Designing an antibody Fv against a bacterial FeS cluster biogenesis protein

The target is an FeS cluster biogenesis domain-containing protein from a SAR202 cluster bacterium, or possibly one domain of it.

Target sequence: MLFKVTNEALAALHHGRVDEGHPEDQVMRVIWDEDDLAFELDFPDMMDMVYKWEGVPVLLVDPEMNRDFGDMTLDVTAQDGTFNFFMTEDESDDEA

Starting Fv: VH: EVQLVESGGGLVKPGGSLKLSCTASGFTFDYFPMSWVRQTPEKRLEWVAFIDVDPDNTYYPDTVKGRFTISRDNAENTLYLQMSSLKSEDTAIYYCARETGSVFQYWGLGTTLTVSS VL: DIQMTQSPSSLSASLGGRVTITCKASQDVANWLAWYQHKPGKGPRLLIHYASNLQPGIPSRFSGSGSGRDYSFSISNLEPEDVATYYCLQMLGLTSFGAGTKLELK

Co-folded model of the target and the binder:
């Protein structure tokens, strides 16, 4: 199963990276923190998948997250000048 | 086990065209970005094309931009490199490689293109 | 584009010895740097990820270090199987490789 990220979410992650001035040797990692999505800056690990926006690293996804949520998509909405990230279930085409 | 098998190399005259293929097995092909990397006769490694899981998202270095086109057929687990306007400088062993976004984790054995009069 | 300057272009060393290869980037690559081994007739083999992280299955006699623009790769206790060409690469920007270092045993 593949953890997917929409282009809108990648762009939003990039926007946050630029605005907050993230160190170039760290990238936001998505994690599941009990009941909800969370993001934390972390160093890349050799087992991570690195997602990029226009060639710039913006998201780390580790094997646990990919295993547990690999049939989900990370998406974003812009609301009152803020980005709200959320997960949606992928369309099932495994029967195809 | 992850396997990447390139094919389609050969001898082509300058100005000619050739299409390389890379067949993937042992992993879910459409989950990974893919690249073509070549080794020149001088033993230099050069990245030449990138394609994302979204096939419309592709990148090329200036040396091949406009002449090379990377594509993928996810139903057939196959990566392609269409090369046109070939030059002698394009003579190389061409590898396909699976990316993680930070490294080329798996590589094929390569297929050889020779561009010569 | 980021250029990688790799030194030396070739090395000759004794069995059991130690060698060091360097790569200097044209700009800070923030440890987005890997080291590869390449032997004729085979695809390149990933050795070191993120400047210093040894890939699983690679012997501990291989090591990497550095930061910013300056990176080093070392092989200790050289063995005959280490005869190869070694490359650095960066993936912070559009991918680029060092020119390679050919290692031979005396």
């Amino acid at each position: 199963m593949l953890f997917k990220v929409t282009n809108e979410a990648l762009a939003a992650l990039h926007h946050g990276r630029v605005d907050e001035g993230h160190p170039e040797d760290q990238v936001m990692r998505v994690i599941w923190d009990e009941d909800d999505l969370a993001f934390e800056l972390d160093f890349p690990d050799m087992m991570d998948m690195v997602y990029k926006w226009e060639g710039v690293p913006v998201l780390l996804v580790d094997p646990e997250m990919n295993r547990d949520f690999g049939d989900m998509t990370l998406d974003v909405t812009a609301q009152d000048g803020t980005f709200n990230f959320f997960m949606t279930e992928d369309e099932s085409d495994d029967e195809a | 086990e992850v396997q990447l098998v390139e094919s389609g190399g050969g001898l082509v005259k300058p100005g000619g065209s050739l299409k390389l293929s890379c067949t993937a097995s042992g992993f879910t092909f459409d989950y990974f970005p893919m690249s073509w990397v070549r080794q020149t006769p001088e033993k230099r490694l050069e990245w030449v094309a990138f394609i994302d899981v979204d096939p419309d998202n592709t990148y090329y270095p200036d040396t091949v931009k406009g002449r090379f086109t990377i594509s993928r057929d996810n139903a057939e687990n196959t990566l392609y490199l269409q090369m046109s306007s070939l030059k002698s400088e394009d003579t190389a062993i061409y590898y396909c490689a699976r990316e993680t976004g930070s490294v080329f984790q798996y590589w094929g054995l390569g297929t050889t293109l020779t561009v010569s009069s | 584009d980021i250029q990688m300057t790799q030194s030396p272009s070739s090395l000759s060393a004794s069995l059991g010895g130690r060698v060091t290869i360097t790569c200097k980037a044209s700009q800070d690559v923030a440890n987005w740097l890997a080291w590869y081994q390449h032997k004729p007739g085979k695809g390149p083999r990933l050795l070191i990820h993120y400047a210093s992280n040894l890939q699983p299955g690679i012997p501990s006699r291989f090591s990497g270090s550095g930061s910013g623009r300056d990176y080093s790769f070392s092989i200790s206790n050289l063995e005959p199987e280490d005869v190869a060409t070694y490359y650095c690469l960066q993936m912070l920007g559009l991918t680029s490789f060092g020119a390679g270092t050919k290692l031979e045993l005396k």

The site spans the target's N-terminal residues, Glu24 to Val27, and Phe43 to Pro57, mixing acidic and hydrophobic side chains. Binder residues are marked VH or VL and numbered sequentially along each chain; unmarked residues are the target's. All structures and outcomes here are computed predictions, plausible but untested by experiment. Each candidate is compared with its parent, the best design so far.

1. What happens on changing VH glycine 101 to tyrosine and VL leucine 54 to arginine? Result: the candidate ranks far lower, with no reliable binding pose. In the parent, the VH Gly101 backbone hydrogen-bonds to Lys52, while VL Leu54 only grazes Met46. A bulky ring may not fit in the glycine's place, though neither mutation is tested alone.

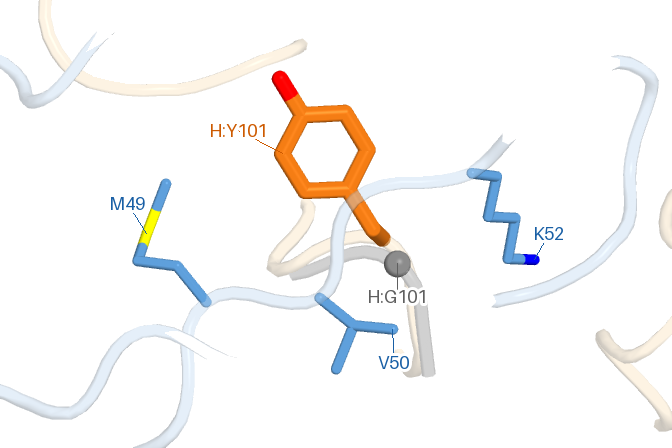
VH glycine 101 to tyrosine near Met49, Val50 and Lys52, with the old residue gray, the new orange and the target's blue. These views use one predicted model apiece and draw its polar contacts as dashes; the text goes by what most predictions agree on, which may be fewer bonds.

2. How about VH tyrosine 59 to asparagine with VH serine 102 to glutamate? Result: the pair is predicted to weaken binding greatly. The original residues only brush the target, VH Tyr59 at Glu54 and Gly55, and VH Ser102 at Val50. The candidate cannot be placed with confidence, and such faint contacts do not explain why.

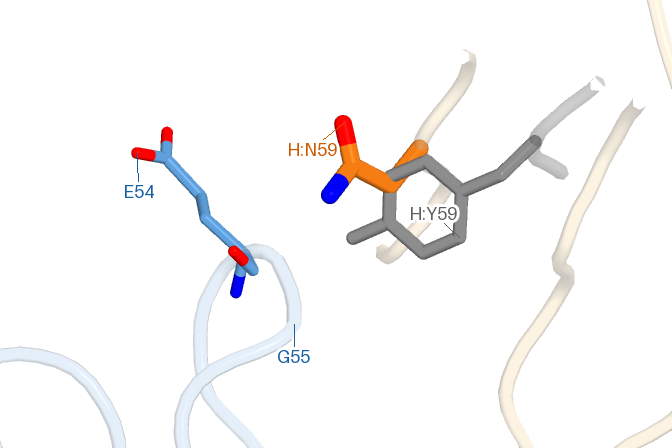
VH tyrosine 59 to asparagine beside Glu54 and Gly55.

3. What does VH tyrosine 31 to histidine do? Result: it ranks about the same, so the parent stays. Both rings rest against Met1 and Leu2. Histidine adds a hydrogen bond to the Leu2 backbone, apparently worth little on balance.

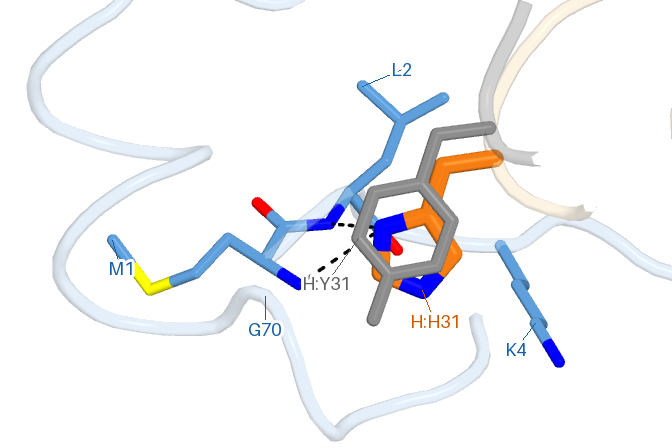
VH tyrosine 31 to histidine among Met1, Leu2, Lys4 and Gly70.

4. And VH tyrosine 31 to aspartate, together with VL glycine 93 to serine? Result: this candidate ranks higher and becomes the parent. VH Asp31 keeps the Met1 and Leu2 contacts and hydrogen-bonds to the Leu2 backbone. VL Ser93 skims Gly55 and Val56, where glycine had no steady contact. Nearby, VL Leu94 gains a backbone-to-backbone hydrogen bond with Gly55, while VL Tyr50 leaves Asp45. Since histidine also bonds to Leu2 without benefit, the Gly55 bond may matter more, but the mutations are not separated.

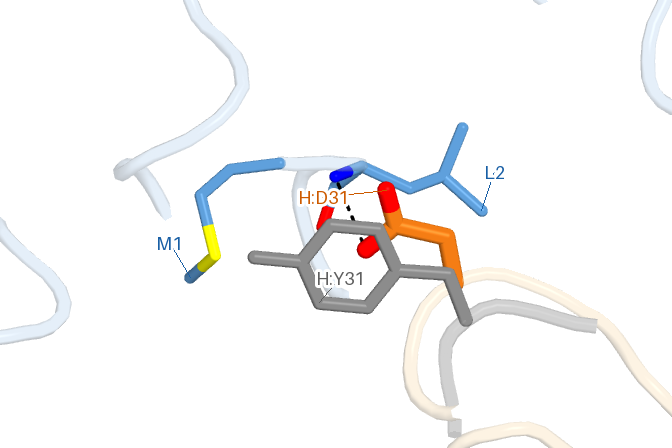
VH tyrosine 31 to aspartate beside Met1 and Leu2.

5. What follows from VL leucine 92 to glutamine and VL leucine 94 to aspartate? Result: affinity is expected to fall sharply, and no trustworthy pose emerges. The parent's VL Leu92 lies against Glu24, and VL Leu94 makes the Gly55 bond. Polar replacements may unsettle this loop, and aspartate may be repelled by nearby Glu54.

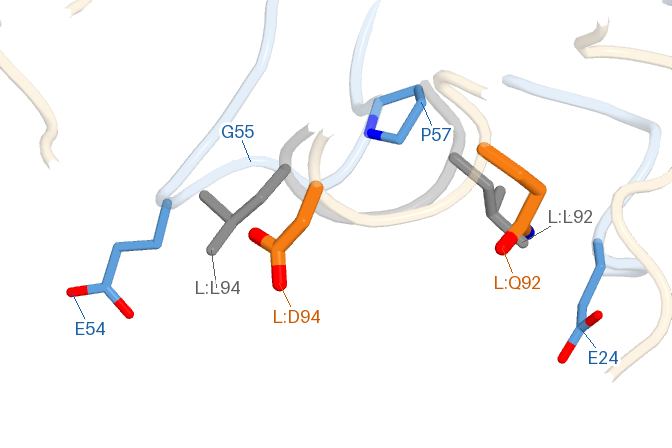
VL leucine 92 to glutamine and leucine 94 to aspartate, with Glu24, Glu54, Gly55 and Pro57.

6. How does VH threonine 100 to isoleucine fare with VL leucine 94 to glutamine? Result: the candidate ranks much lower and lacks a dependable pose. In the parent, VH Thr100 touches Met49 and pairs backbones with Val50, as VL Leu94 does with Gly55. Side chains influence loop shape, so either mutation could disturb a backbone bond.

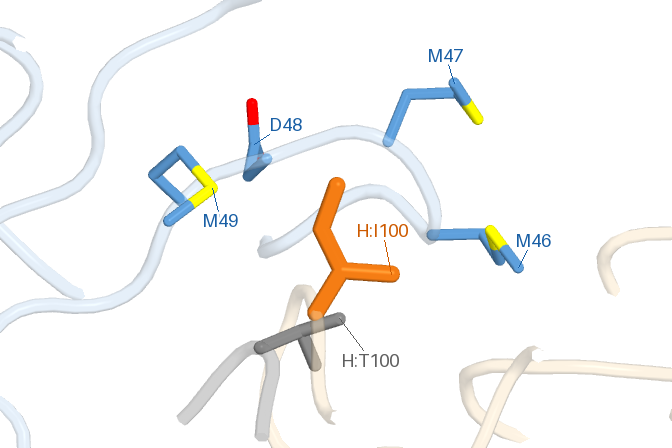
VH threonine 100 to isoleucine alongside Met46 through Met49.

7. What about VH aspartate 31 to serine plus VH serine 102 to threonine? Result: these mutations are predicted to diminish binding severely, leaving the pose uncertain. VH Asp31 holds Met1 and Leu2 in the parent, while VH Ser102 scarcely reaches Val50. Both candidates that enlarge VH 102 drop steeply, suggesting limited room, though each carries a second mutation.

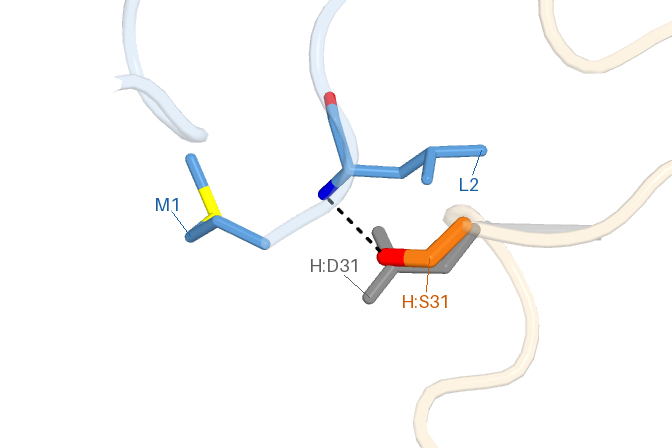
VH aspartate 31 to serine next to Met1 and Leu2.

8. What is the effect of VH tyrosine 59 to aspartate? Result: it ranks lower. In this parent, the tyrosine leans on Glu54 and hydrogen-bonds to its backbone. The shorter aspartate makes no lasting contact, a loss that seems to outweigh new VL Tyr50 contacts with Asp45 and Met46.

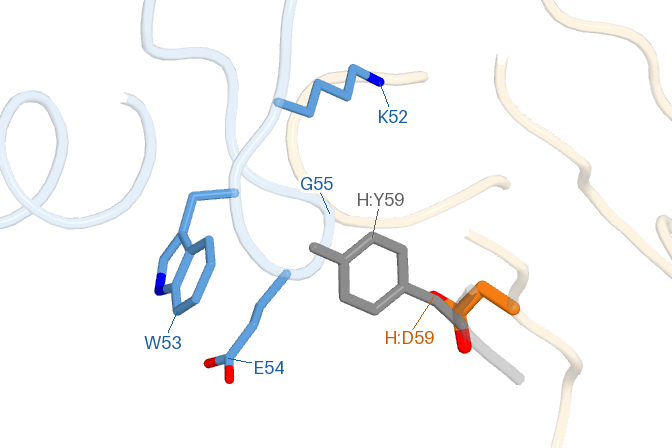
VH tyrosine 59 to aspartate facing Lys52 through Gly55.

9. What comes of VL tryptophan 32 to methionine and VL leucine 92 to methionine? Result: the pair is expected to reduce affinity greatly. VL Trp32 covers Val27, Pro44, Val50 and Pro57 and hydrogen-bonds to the Glu24 backbone; methionine retains only Pro44 and Val50. VL 92 moves from Glu24 to Asp25, VL Ala30 loses Glu24, and VH Pro33 loses Met49. New hydrogen bonds to Asn7 and Asp45 do not compensate. Losing the broad indole ring is the likeliest cause, though it is not isolated.

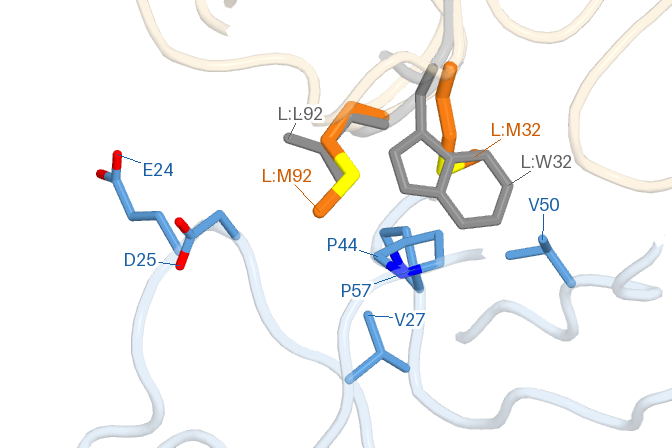
VL tryptophan 32 and leucine 92 to methionine near Glu24, Asp25, Val27, Pro44, Val50 and Pro57, with the old binder overlaid on the new pose.

10. Where do VH phenylalanine 32 to arginine and VL tyrosine 50 to serine lead? Result: the candidate ranks far below the parent and finds no convincing pose. VH Phe32 ordinarily meets Met49, and VL Tyr50 meets Pro44. Charged or small polar side chains probably cover these nonpolar surfaces poorly.

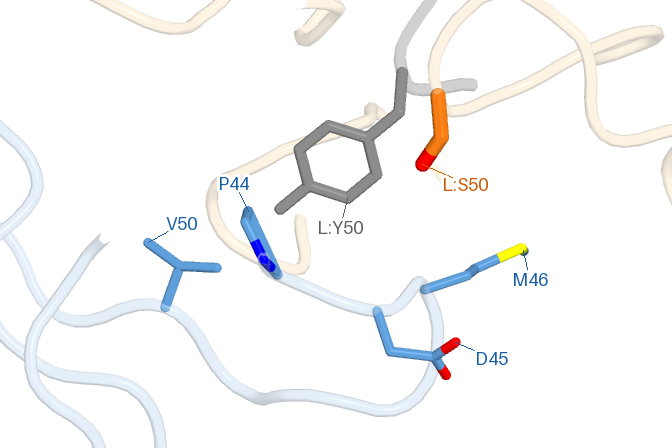
VL tyrosine 50 to serine near Pro44, Asp45, Met46 and Val50.

11. What does VH aspartate 54 to asparagine change? Result: it is predicted to strengthen binding and is carried forward. Aspartate hardly touches Asn7, whereas asparagine hydrogen-bonds to it. An amide can donate as well as accept hydrogen bonds, which plausibly suits the amide opposite.

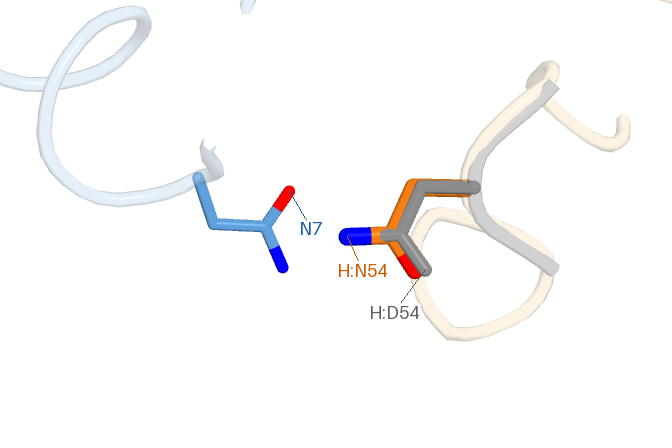
VH aspartate 54 to asparagine beside Asn7.

12. How do VH aspartate 31 to valine and VH aspartate 56 to proline perform? Result: they are predicted to diminish binding. Valine still contacts Met1 and Leu2 but loses the parent's hydrogen bonds to their backbones, and proline gives up a faint Asn7 contact. Neighboring VH residues gain contacts with Lys4 and Asn7, but the lost bonds or proline's rigidity may cost more.

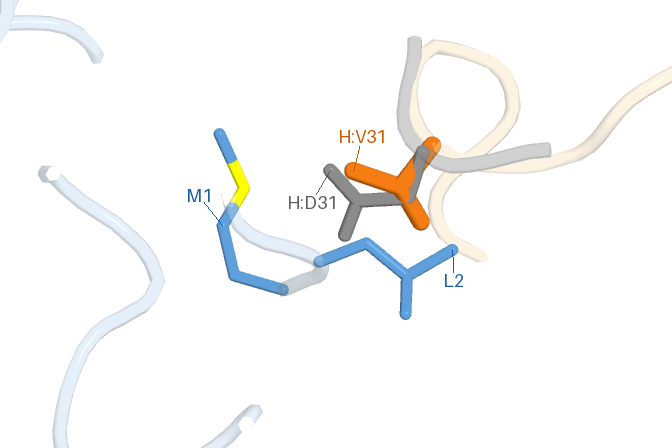
VH aspartate 31 to valine with Met1 and Leu2.

13. What if VH tyrosine 59 to aspartate accompanies VH glutamine 105 to glutamate? Result: the candidate ranks higher and takes over as parent. VH Asp59 keeps contact with Glu54 and hydrogen-bonds to the backbone of Gly55 instead of Glu54. VH Asn57 gains Trp53 and a bond to the Lys52 backbone, VH Asn54 bonds to the Val5 backbone, and VH Val53 leaves Leu2. Neither residue at VH 105 steadily touches the target. The contrast with candidate 8 could reflect the inherited VH Asn54 or an indirect effect of VH Glu105.

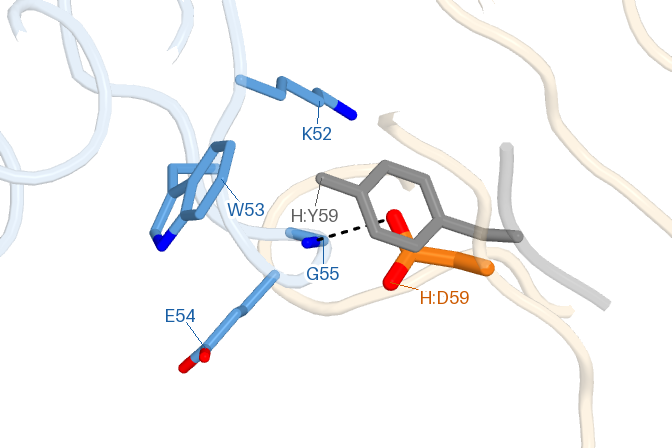
VH tyrosine 59 to aspartate with Lys52, Trp53, Glu54 and Gly55.

14. What happens with VH serine 102 to glycine and VL methionine 91 to tryptophan? Result: the pair is expected to enhance affinity, and both mutations are kept. The pose shifts. VL 91 trades its backbone hydrogen bond to Lys52 for ring packing against Pro44 and Pro57. VH 102, formerly just grazing Val50, now bonds to Lys52 through its backbone. VH Glu99 gains a salt bridge with Lys52, VH Gly101 pairs backbones with Asp48, and VH Val53 regains Leu2. Meanwhile, VH Asp31 loses Met1 and its Leu2 bond, and VH Phe32 loses Met49. Glycine may make room for the tryptophan, but their contributions cannot be separated.

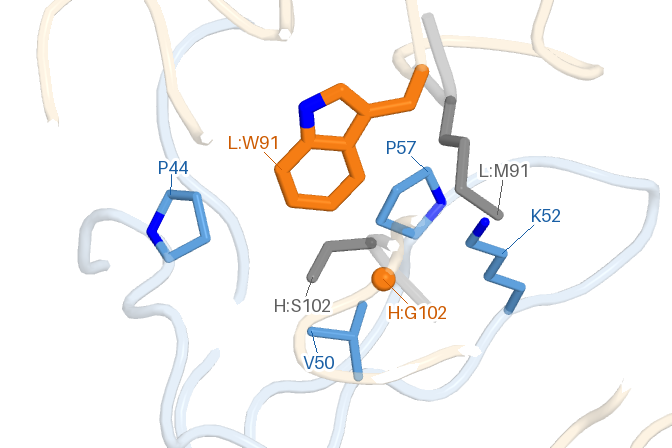
VL methionine 91 to tryptophan and VH serine 102 to glycine, around Pro44, Val50, Lys52 and Pro57.

15. How about VH aspartate 31 to threonine with VL serine 93 to glutamate? Result: predicted binding is essentially unchanged, and the parent remains. Threonine touches Leu2 just as aspartate does, and glutamate settles against Val56, which serine only skims. Both positions seem tolerant in this pose.

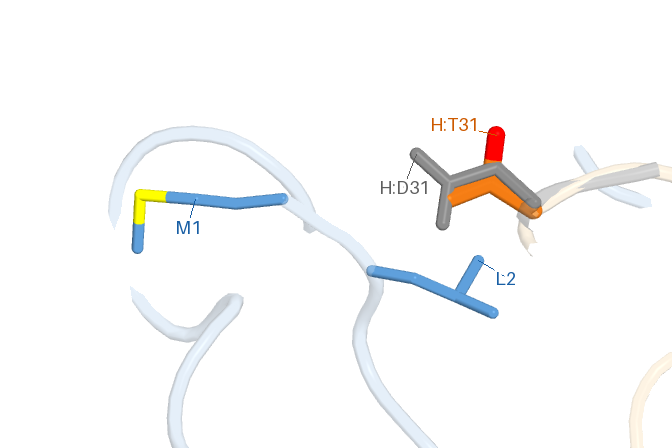
VH aspartate 31 to threonine near Met1 and Leu2.

16. What do VH aspartate 59 to glutamate and VL glutamine 55 to threonine bring? Result: the candidate ranks about level with the parent and is not adopted. Glutamate keeps Glu54 but drops the Gly55 bond, threonine loses glutamine's Met46 contact, and VL Leu94 no longer packs against Gly55. The contacts do not explain why these losses cost so little.

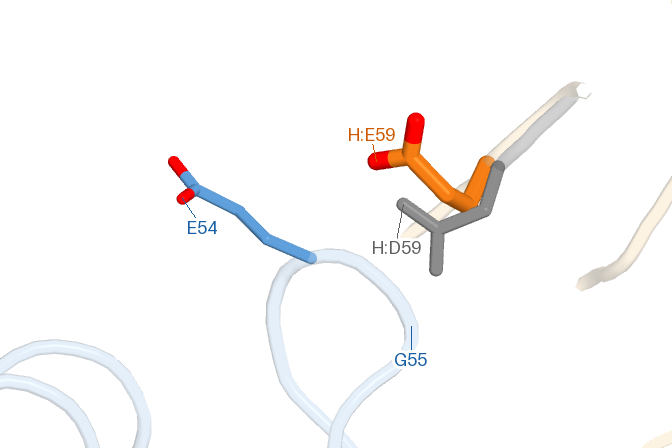
VH aspartate 59 to glutamate beside Glu54 and Gly55.

Candidate 14 is the best overall, ranking far above the start with a confidently predicted interface. It carries VH Asp31, Asn54, Asp59, Gly102 and Glu105, plus VL Trp91 and Ser93.

Final Fv: VH: EVQLVESGGGLVKPGGSLKLSCTASGFTFDDFPMSWVRQTPEKRLEWVAFIDVNPDNTDYPDTVKGRFTISRDNAENTLYLQMSSLKSEDTAIYYCARETGGVFEYWGLGTTLTVSS VL: DIQMTQSPSSLSASLGGRVTITCKASQDVANWLAWYQHKPGKGPRLLIHYASNLQPGIPSRFSGSGSGRDYSFSISNLEPEDVATYYCLQWLSLTSFGAGTKLELK

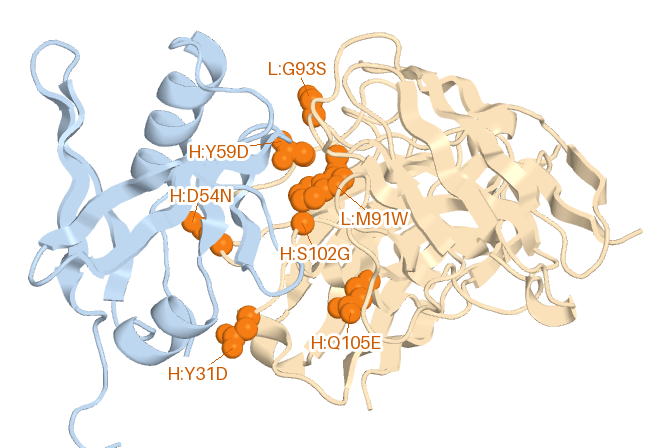
The final complex, with the target pale blue, the binder pale orange and side chains changed from the start as orange spheres.

The predictions favor aromatic cover for the target's hydrophobic patch: VL Trp32 and VL Trp91 over Pro44 and Pro57, and VL Tyr50 against Phe43 and Pro44. Beside it, Met46 is surrounded by residues including VH Thr100, VH Val103, VL Leu46 and VL His49. Lys52 is met by an acid at VH 99 and the backbone of a glycine at VH 102.

Around this core, they favor an amide at VH 54 for Asn7 and a leucine at VL 94 whose backbone pairs with Gly55. VH 31 accepts several side chains against Leu2, while the value of aspartate at VH 59 depends on the other mutations present. They argue against shrinking the aromatics at VL 32 and 50, enlarging VH 101 or 102, and making VL 94 polar, although each of these warnings rests on paired mutations.